Mutating a two-helix minibinder against bacterial translation initiation factor IF-3

The starting design is a 64-residue minibinder, two helices joined by a loop, that lies across both helical and strand surfaces of bacterial translation initiation factor IF-3. All structures here are computed, and every binding outcome is a prediction from a modeled interface, not a measurement.

Target sequence: MVVRRGTRQERVRLNAWIRAREVRLIDKDGKQVGIVKIEEALRRAREDFLDLVEIVPDSKPPVCRIIDYNKYKYEQKRRAKEARKKQKDVQQKEIRLSPVISDHDYNFKKNHIENFLKDGNRVKVTIKFKGRQIIHPEKGRQVLEKLTQDLSSVGTVEGNSRWQGKWLQVFFKPI

Starting binder sequence: GDDDDDDDIRAMIALRAGVMAMYEEDERRRRRRGESARPPGAILSEEDYENFKREIEELRRRLQ

This is the structural model for those sequences.
Amino acid sequence: MVVRRGTRQERVRLNAWIRAREVRLIDKDGKQVGIVKIEEALRRAREDFLDLVEIVPDSKPPVCRIIDYNKYKYEQKRRAKEARKKQKDVQQKEIRLSPVISDHDYNFKKNHIENFLKDGNRVKVTIKFKGRQIIHPEKGRQVLEKLTQDLSSVGTVEGNSRWQGKWLQVFFKPI
Amino acid sequence: GDDDDDDDIRAMIALRAGVMAMYEEDERRRRRRGESARPPGAILSEEDYENFKREIEELRRRLQ
């Protein structure tokens, strides 16, 4: 199997599809065996009824691992599904601010965000622009930057801010 | 994307992350010992490690 970049041609190379004469081998237990000839690597995989998988094709020699590749793929797929379910079960709070928010309202909203983060909640912060406010999107970014700094002891920004219409949104996660 | 491609990409990200972890552990050991030379049996060169990080990021983007 060959992994194909952008066109399915860069499929993962297994077993006989591996073209290198020597490989850096990682055994089934994750132990580095060192550099061995391809024939020895294939022999070891076959003896354990496992696959020889080329992990780092561009290194010299390529790095390969002995593993049950189909089982490994299945387990990674299961873990990804479980992670998505766990993420959906995490409580999420939403707080909305104006890009021209007063210091008083800012501190009030910040304290709520802080408490939500201390409680383990993910917080969606939305800067809601009204009318002509959208002409100055930097004001919303400035509010988000200030929040990021002020909340650094209890939370961190997840990814980048995103626009949804006239709303600028970002997520904070607890530390 | 195609389900088989996504399964391959996901598995490769995890497998390559394991190799990166081996490199990073070897680097931490070298620094604690004050050694400047990389041992002959190092799992990755420094150049390969940096290329590897970029490739993993690209693979993650393809899953999204």

Binder helix 1 supplies most of the interface. Its D8 hydrogen-bonds to target Y69 and forms a salt bridge with target K73, while its R10, A11 and A14 lie along the target helix running from Y69 to A80. Binder M12, L15 and R16 gather around target I55, and binder V19 and M22 reach target V56 and I26, respectively. The binder loop meets target R24 through G41, A42 and I43. In helix 2, binder D48 touches target S59 and binder F52 touches target V56. Each mutant is made from, and compared with, the best design so far, called the parent. All mutations are in the binder.

Mutant 1. According to the structural model, D7->Y with I43->V greatly decreases binding to the target. In the parent, binder D7 only grazes target K73 and K77, while loop residue I43 rests against target R24, I26 and Q32. The mutant cannot be placed reliably, so its contacts are unknown. Valine may underfill the loop's site, and tyrosine removes a negative charge near the target lysines, but the two effects cannot be separated. The parent stays.

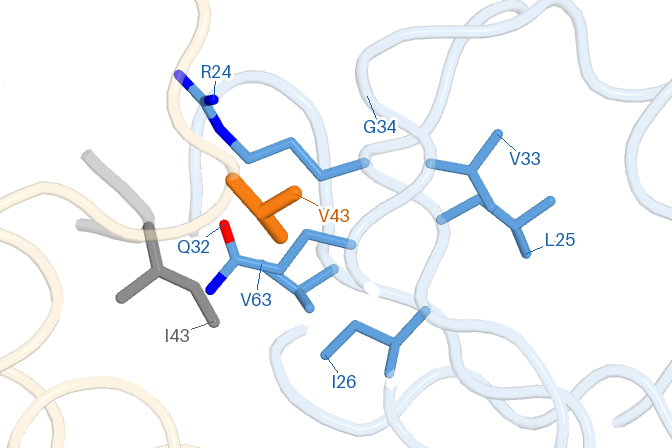
Binder I43->V near target R24, I26 and Q32, with the old side chain in gray, the new one in orange and target residues in blue. Only one of the repeated predictions is pictured each time, with dashes for its possible hydrogen bonds; the text counts only contacts that most of the models share.

Mutant 2. Predicted affinity class for D2->E with R10->K: compromised. Binder position 2 has no stable contact with either side chain. Binder R10 lies against target Q76, K77 and A80, whereas lysine gives up that packing and still holds a positive charge near target R84. The visible change is at position 10, though these contacts alone do not establish the cause of the decline. Neither mutation is kept.

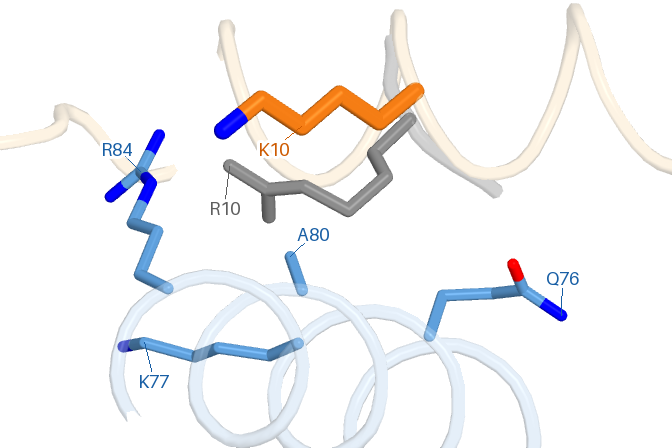
Binder R10->K beside target Q76, K77, A80 and R84.

Mutant 3. Summary for I9->E with F52->L: the predicted direction of binding is upward. Binder position 9 makes no lasting contact before or after. The smaller L52 only brushes target V56, which F52 packs against, and binder M12 trades target I55 for Y69. These contacts do not readily explain the gain. Glutamate may suit a position away from the interface better than a hydrophobic isoleucine does. This mutant becomes the parent.

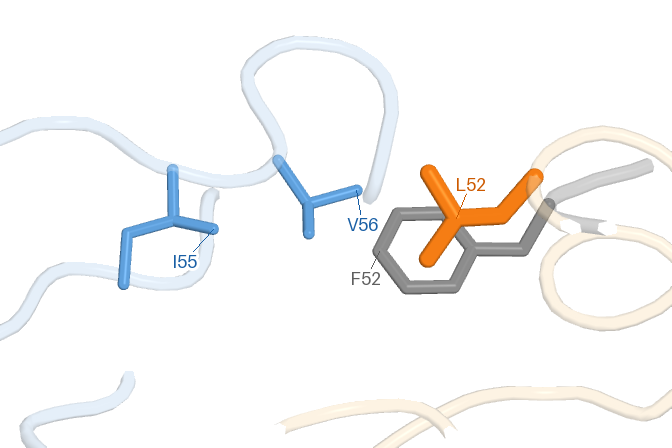
Binder F52->L beside target I55 and V56.

Mutant 4. It seems from the model that L15->K, R16->L, M22->Q and L59->A, placed together in the parent, are highly unfavorable to binding. In the parent, binder L15 sits against target I55 and Y72, binder R16 hydrogen-bonds to the backbone of target I55, and binder M22 covers target I26 and Q32. Binder L59 has no regular partner. No dependable pose emerges for the mutant. Putting charged or polar groups on hydrophobic surfaces while removing a side-chain hydrogen bond plausibly undermines helix 1's hold, although no single mutation can be blamed. The parent is unchanged.

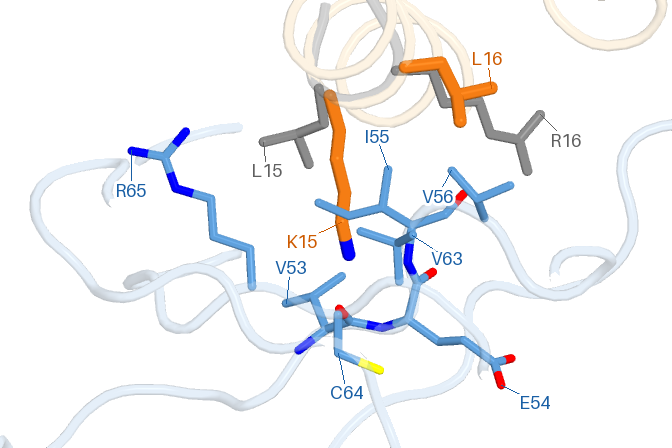
Binder R16->L and L15->K, overlaid on the parent's pose, near target V53, E54, I55, V56 and R65.

Mutant 5. According to the structural model, D8->I with G18->M sharply decreases binding. Binder I8 touches target V3 and K73, but it cannot make aspartate's hydrogen bond to target Y69 or its salt bridge to K73. Binder M18 reaches target R65, where glycine has no contact. Nearby packing rearranges, with binder A11 losing target Y69 and binder M12 and V19 replacing R16 against target I55. Loss of the polar anchor at position 8 is a plausible cause, though this pair does not isolate it. The mutant is set aside.

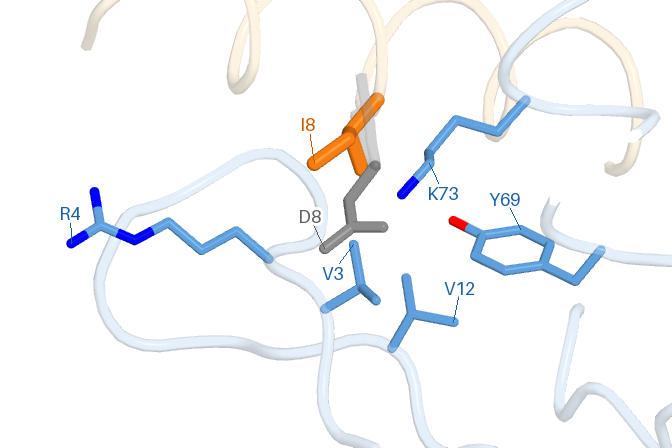
Binder D8->I among target V3, V12, Y69 and K73.

Mutant 6. Predicted affinity class for R10->N with L59->H: essentially unaltered. Asparagine gives up binder R10's packing against target Q76 and K77, and binder position 59 stays out of contact. Elsewhere, binder M12 and V19 gain target I55 and binder D48 gains a hydrogen bond to target S59, while binder A42 loses its backbone bond to target R24. Either the packing at position 10 is dispensable or the gains offset its loss. The parent is retained.

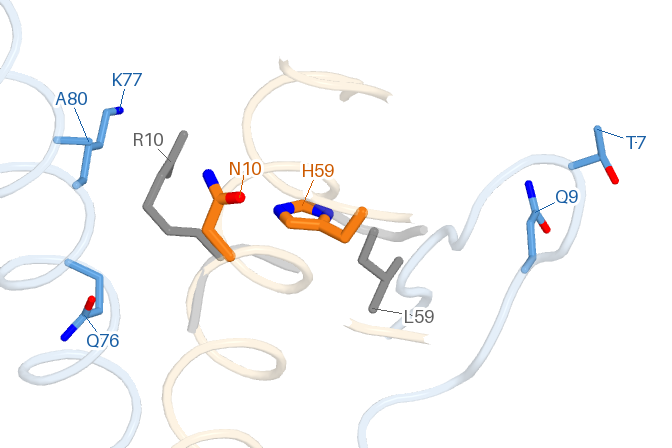
Binder R10->N and L59->H, shown with target T7, Q9, Q76, K77 and A80.

Mutant 7. Summary for V19->Y with R62->W: predicted binding moves steeply downward. Binder V19 touches only target V56, whereas tyrosine spreads over target I26, I55, V56 and V63. The binder shifts, however, and its R16, I43 and D48 lose their packing against target I55, I26 and S59, respectively. Binder W62 also loses arginine's glancing contact with target T7 and Q9. The ring at position 19 may be too bulky, gaining local contacts by displacing the rest of the binder. Both mutations are dropped.

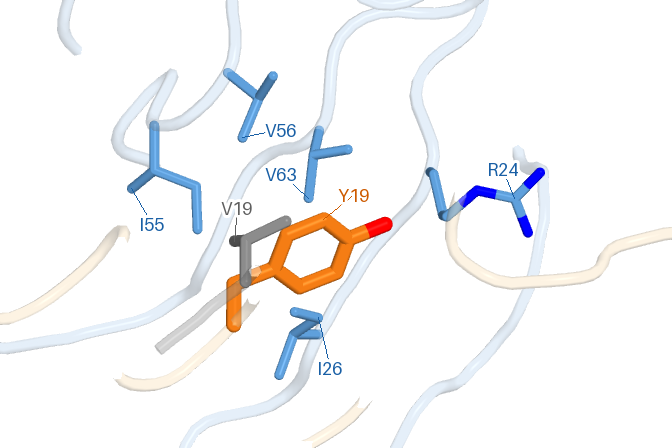
Binder V19->Y among target I26, I55, V56 and V63.

Mutant 8. It seems that A11->P with R62->D, placed in the parent, is unfavorable to predicted binding. Binder A11 nestles against target Y69, Y72 and K73, while proline contacts Y72, K73 and Q76. Binder D8 loses its hydrogen bond to target Y69, binder A14 comes away from target Y72, and binder D62 has no stable contact. Proline lacks the backbone NH that a helix uses for hydrogen bonding, so it may distort this closely fitted stretch. The parent stays.

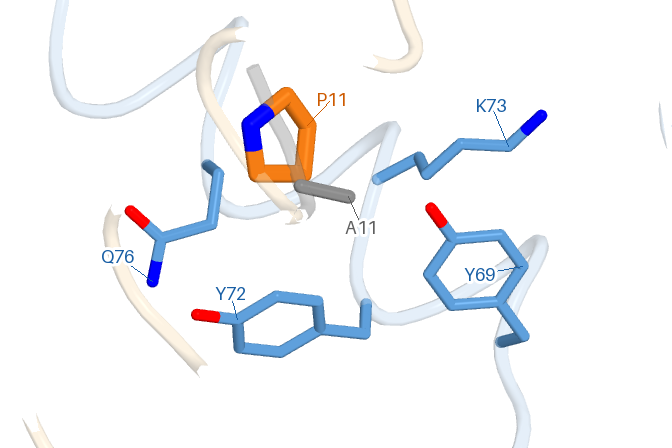
Binder A11->P beside target Y69, Y72, K73 and Q76.

Mutant 9. According to the structural model, L15->E with D48->A greatly decreases binding. In the parent, binder L15 contacts target I55 and Y72, and binder D48 rests on target S59. The mutant has no trustworthy placement. Burying a carboxylate against an aliphatic side chain and an aromatic ring is costly, so E15 is a reasonable suspect. That fits mutant 4, which puts the opposite charge there, although both mutants carry other changes. Nothing is carried forward.

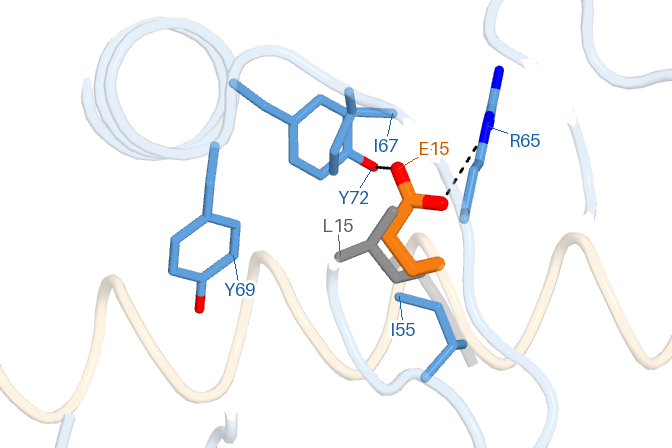
Binder L15->E near target I55, R65, I67, Y69 and Y72.

Mutant 10. Predicted affinity class for M12->F with A14->S: severely compromised. Binder M12 touches target V12 and Y69, while phenylalanine touches target V12 and I55. Binder S14 keeps alanine's packing against target Y72 and Q76 and adds hydrogen bonds to both. Even so, the pose moves and binder D8 loses target V12. The rigid ring may fit less well than flexible methionine, or the new hydrogen bonds may not repay the cost of stripping water from serine. The parent is retained.

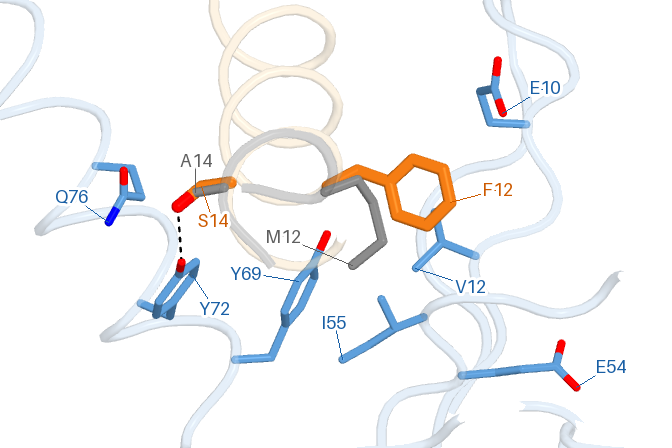
Binder M12->F and A14->S with target V12, I55, Y69, Y72 and Q76.

Mutant 11. Summary for A11->L with D26->S: the computed direction of binding is strongly downward. In the parent, the methyl group of binder A11 fits among target Y69, Y72 and K73, while binder D26 only skims target Q32. The model finds no convincing pose for the mutant. Together with the proline result, this suggests that position 11 has little room for more than alanine, though a contribution from S26 is not excluded. Neither mutation is kept.

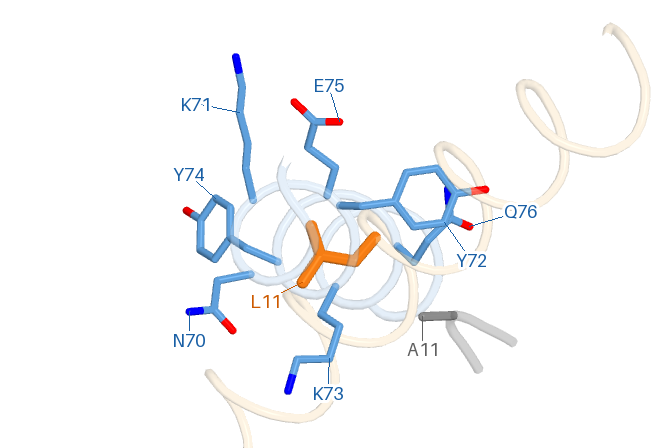
Binder A11->L, overlaid on the parent's pose, beside target Y72, K73 and Q76.

Mutant 12. It seems that G18->M with I56->V, placed in the parent, is favorable to predicted binding. Methionine extends from a previously uninvolved position to lie against target R65, and binder M12 and V19 both gain target I55. Binder position 56 is out of contact before and after. Methionine may fill unused space, and it also favors a helix more than glycine does. The same mutation reaches target R65 in mutant 5, which points to D8->I as the likelier liability there. This mutant becomes the parent.

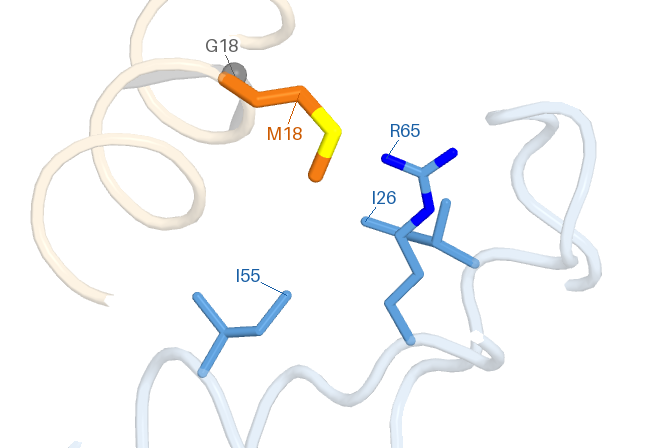
Binder G18->M near target I26, I55 and R65.

Mutant 13. According to the structural model, L15->M with G41->I decreases binding. Binder M15 keeps leucine's contacts with target I55 and Y72 but exchanges target I67 for Y69. In the loop, binder G41 makes a backbone hydrogen bond to target R24, whereas isoleucine loses that bond and makes only faint contact with target R24 and Q32. A beta-branched residue may disfavor the loop shape that presents the backbone, and methionine may fit less snugly than leucine. The parent stays.

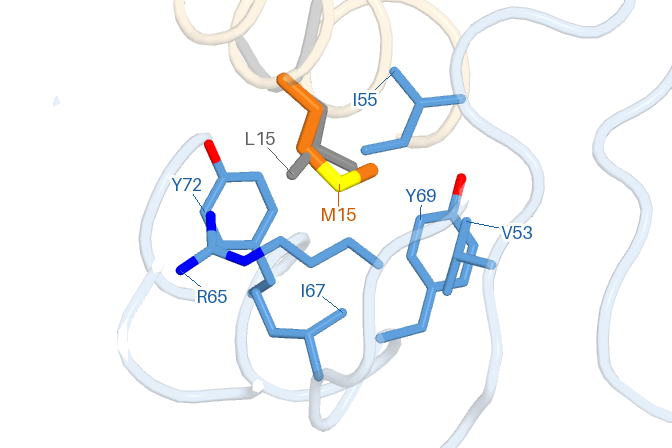
Binder L15->M among target I55, I67, Y69 and Y72.

Mutant 14. Predicted affinity class for G41->D, D48->N, L59->M and R60->K together: improved. Binder D41 keeps the backbone hydrogen bond to target R24 and adds one to target Q32. Binder N48 still rests on target S59 and now hydrogen-bonds to it, while binder positions 59 and 60 remain out of contact. Elsewhere, binder D7 gains target K77 and binder V19 loses target V56. The added hydrogen bonds could explain the gain, perhaps helped by removing a negative charge from the vicinity of target D58, but no mutation is tested alone. All four pass into the new parent.

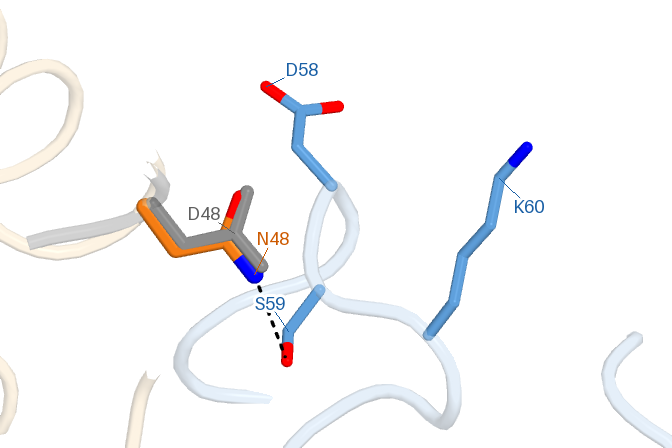
Binder D48->N beside target D58, S59 and K60.

Mutant 15. Summary for D8->I with D26->E: predicted binding moves sharply downward. Binder D8 engages target V12, Y69 and K73, whereas isoleucine holds no lasting contact here. Binder position 26 is off the interface with either side chain. The binder changes position, and its R10, A11 and M18 lose target K77, Y69 and R65, respectively. This supports the inference that the aspartate keeps helix 1 in register. The parent is unchanged.

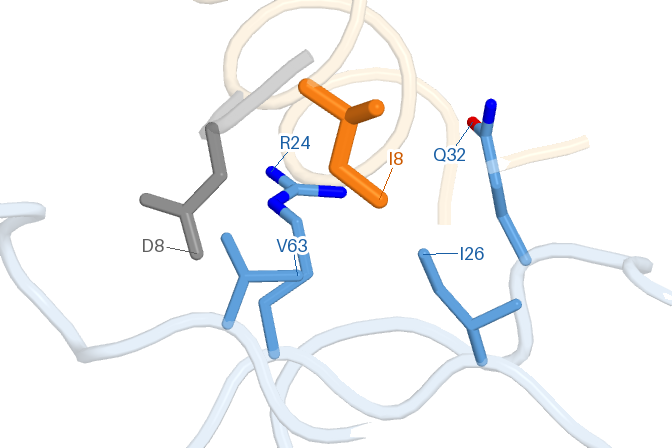
Binder D8->I, with the parent overlaid on the mutant's pose and target R24, I26, Q32 and V63 drawn.

Mutant 16. It seems from the model that G1->S with D8->I, placed in the parent, is very unfavorable to binding. Binder G1 has no stable target contact in the parent, while D8 makes the hydrogen bond to target Y69 and the salt bridge to target K73. The mutant's placement is too uncertain to read contacts from. D8->I now accompanies a large predicted loss alongside three different partner mutations, which makes it the probable common cause. The mutant is discarded.

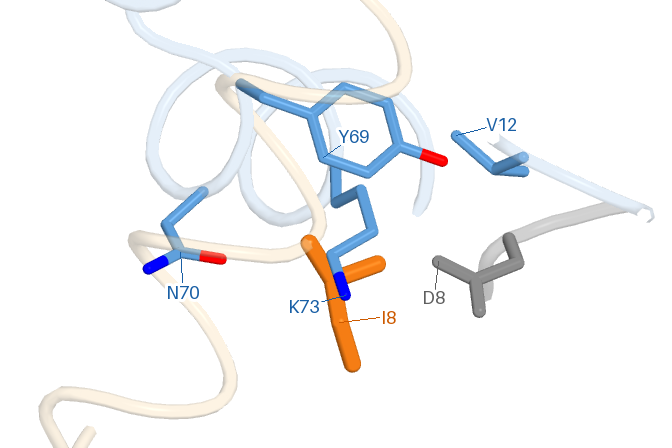
Binder D8->I, overlaid on the parent's pose, near target V12, Y69, N70 and K73.

Mutant 17. According to the structural model, V19->F with A42->T greatly decreases binding. Binder V19 touches target I55, and phenylalanine extends that to target I26 and V63. Binder T42 loses alanine's backbone hydrogen bond to target R24 and scarcely reaches that residue. As with tyrosine in mutant 7, a ring at position 19 touches more of the target in a design that fares much worse. Crowding, a disturbed loop or both may be responsible. The parent stays.

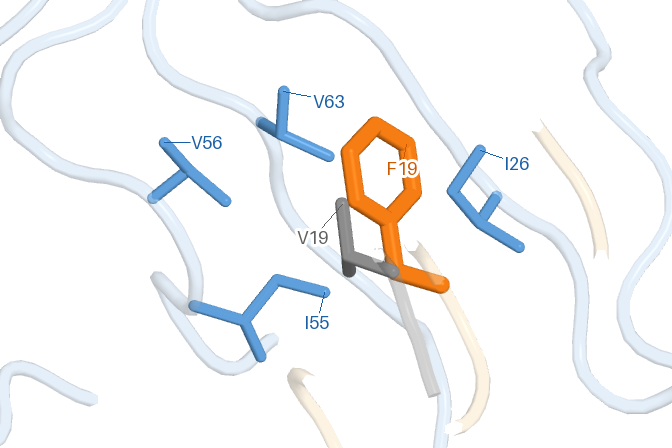
Binder V19->F among target I26, I55, V56 and V63.

The best design overall is mutant 14, which carries I9->E, G18->M, G41->D, D48->N, F52->L, I56->V, L59->M and R60->K. It is predicted to bind far better than the starting design, and its interface is modeled with confidence.

Final binder sequence: GDDDDDDDERAMIALRAMVMAMYEEDERRRRRRGESARPPDAILSEENYENLKREVEEMKRRLQ

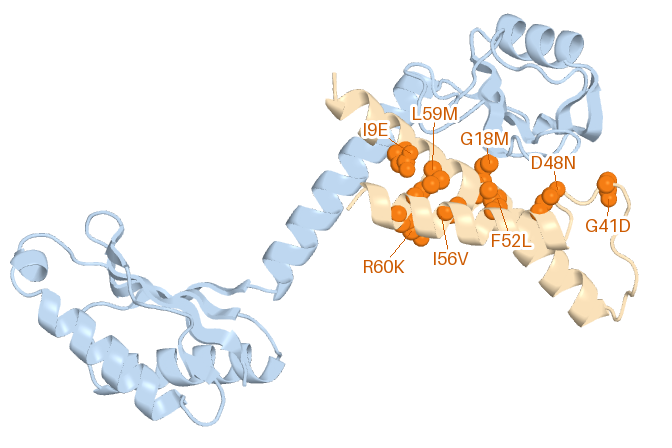
The whole final complex, with the target in pale blue, the binder in pale orange and side chains that differ from the start as orange spheres.

Against this target, the predictions favor a binder helix with a polar anchor followed by closely fitted nonpolar side chains. Since the mutations all come in groups, the preferences at single positions are inferences. The best supported is aspartate at binder position 8, bonding to target Y69 and K73. In the final model, binder D7 adds a salt bridge to target K77. Small alanines at binder positions 11 and 14 suit the target helix around Y72. Binder M12, L15 and a compact V19 cover target I55, binder R16 bonds to that residue's backbone, and binder M18 and M22 reach target R65 and I26, respectively.

Beyond helix 1, the predictions favor a loop whose backbone at positions 41 and 42 can hydrogen-bond to target R24, with binder I43 packed against target R24, I26 and Q32. In helix 2, they favor asparagine at 48 facing target S59 and accept leucine at 52 beside target V56. They disfavor designs with isoleucine in place of the anchor at 8, proline or leucine at 11, a charge at 15, aromatic rings at 12 or 19, or beta-branched residues at 41 or 42. Added contacts tend to accompany better predicted binding only when the existing anchors and the overall pose are preserved.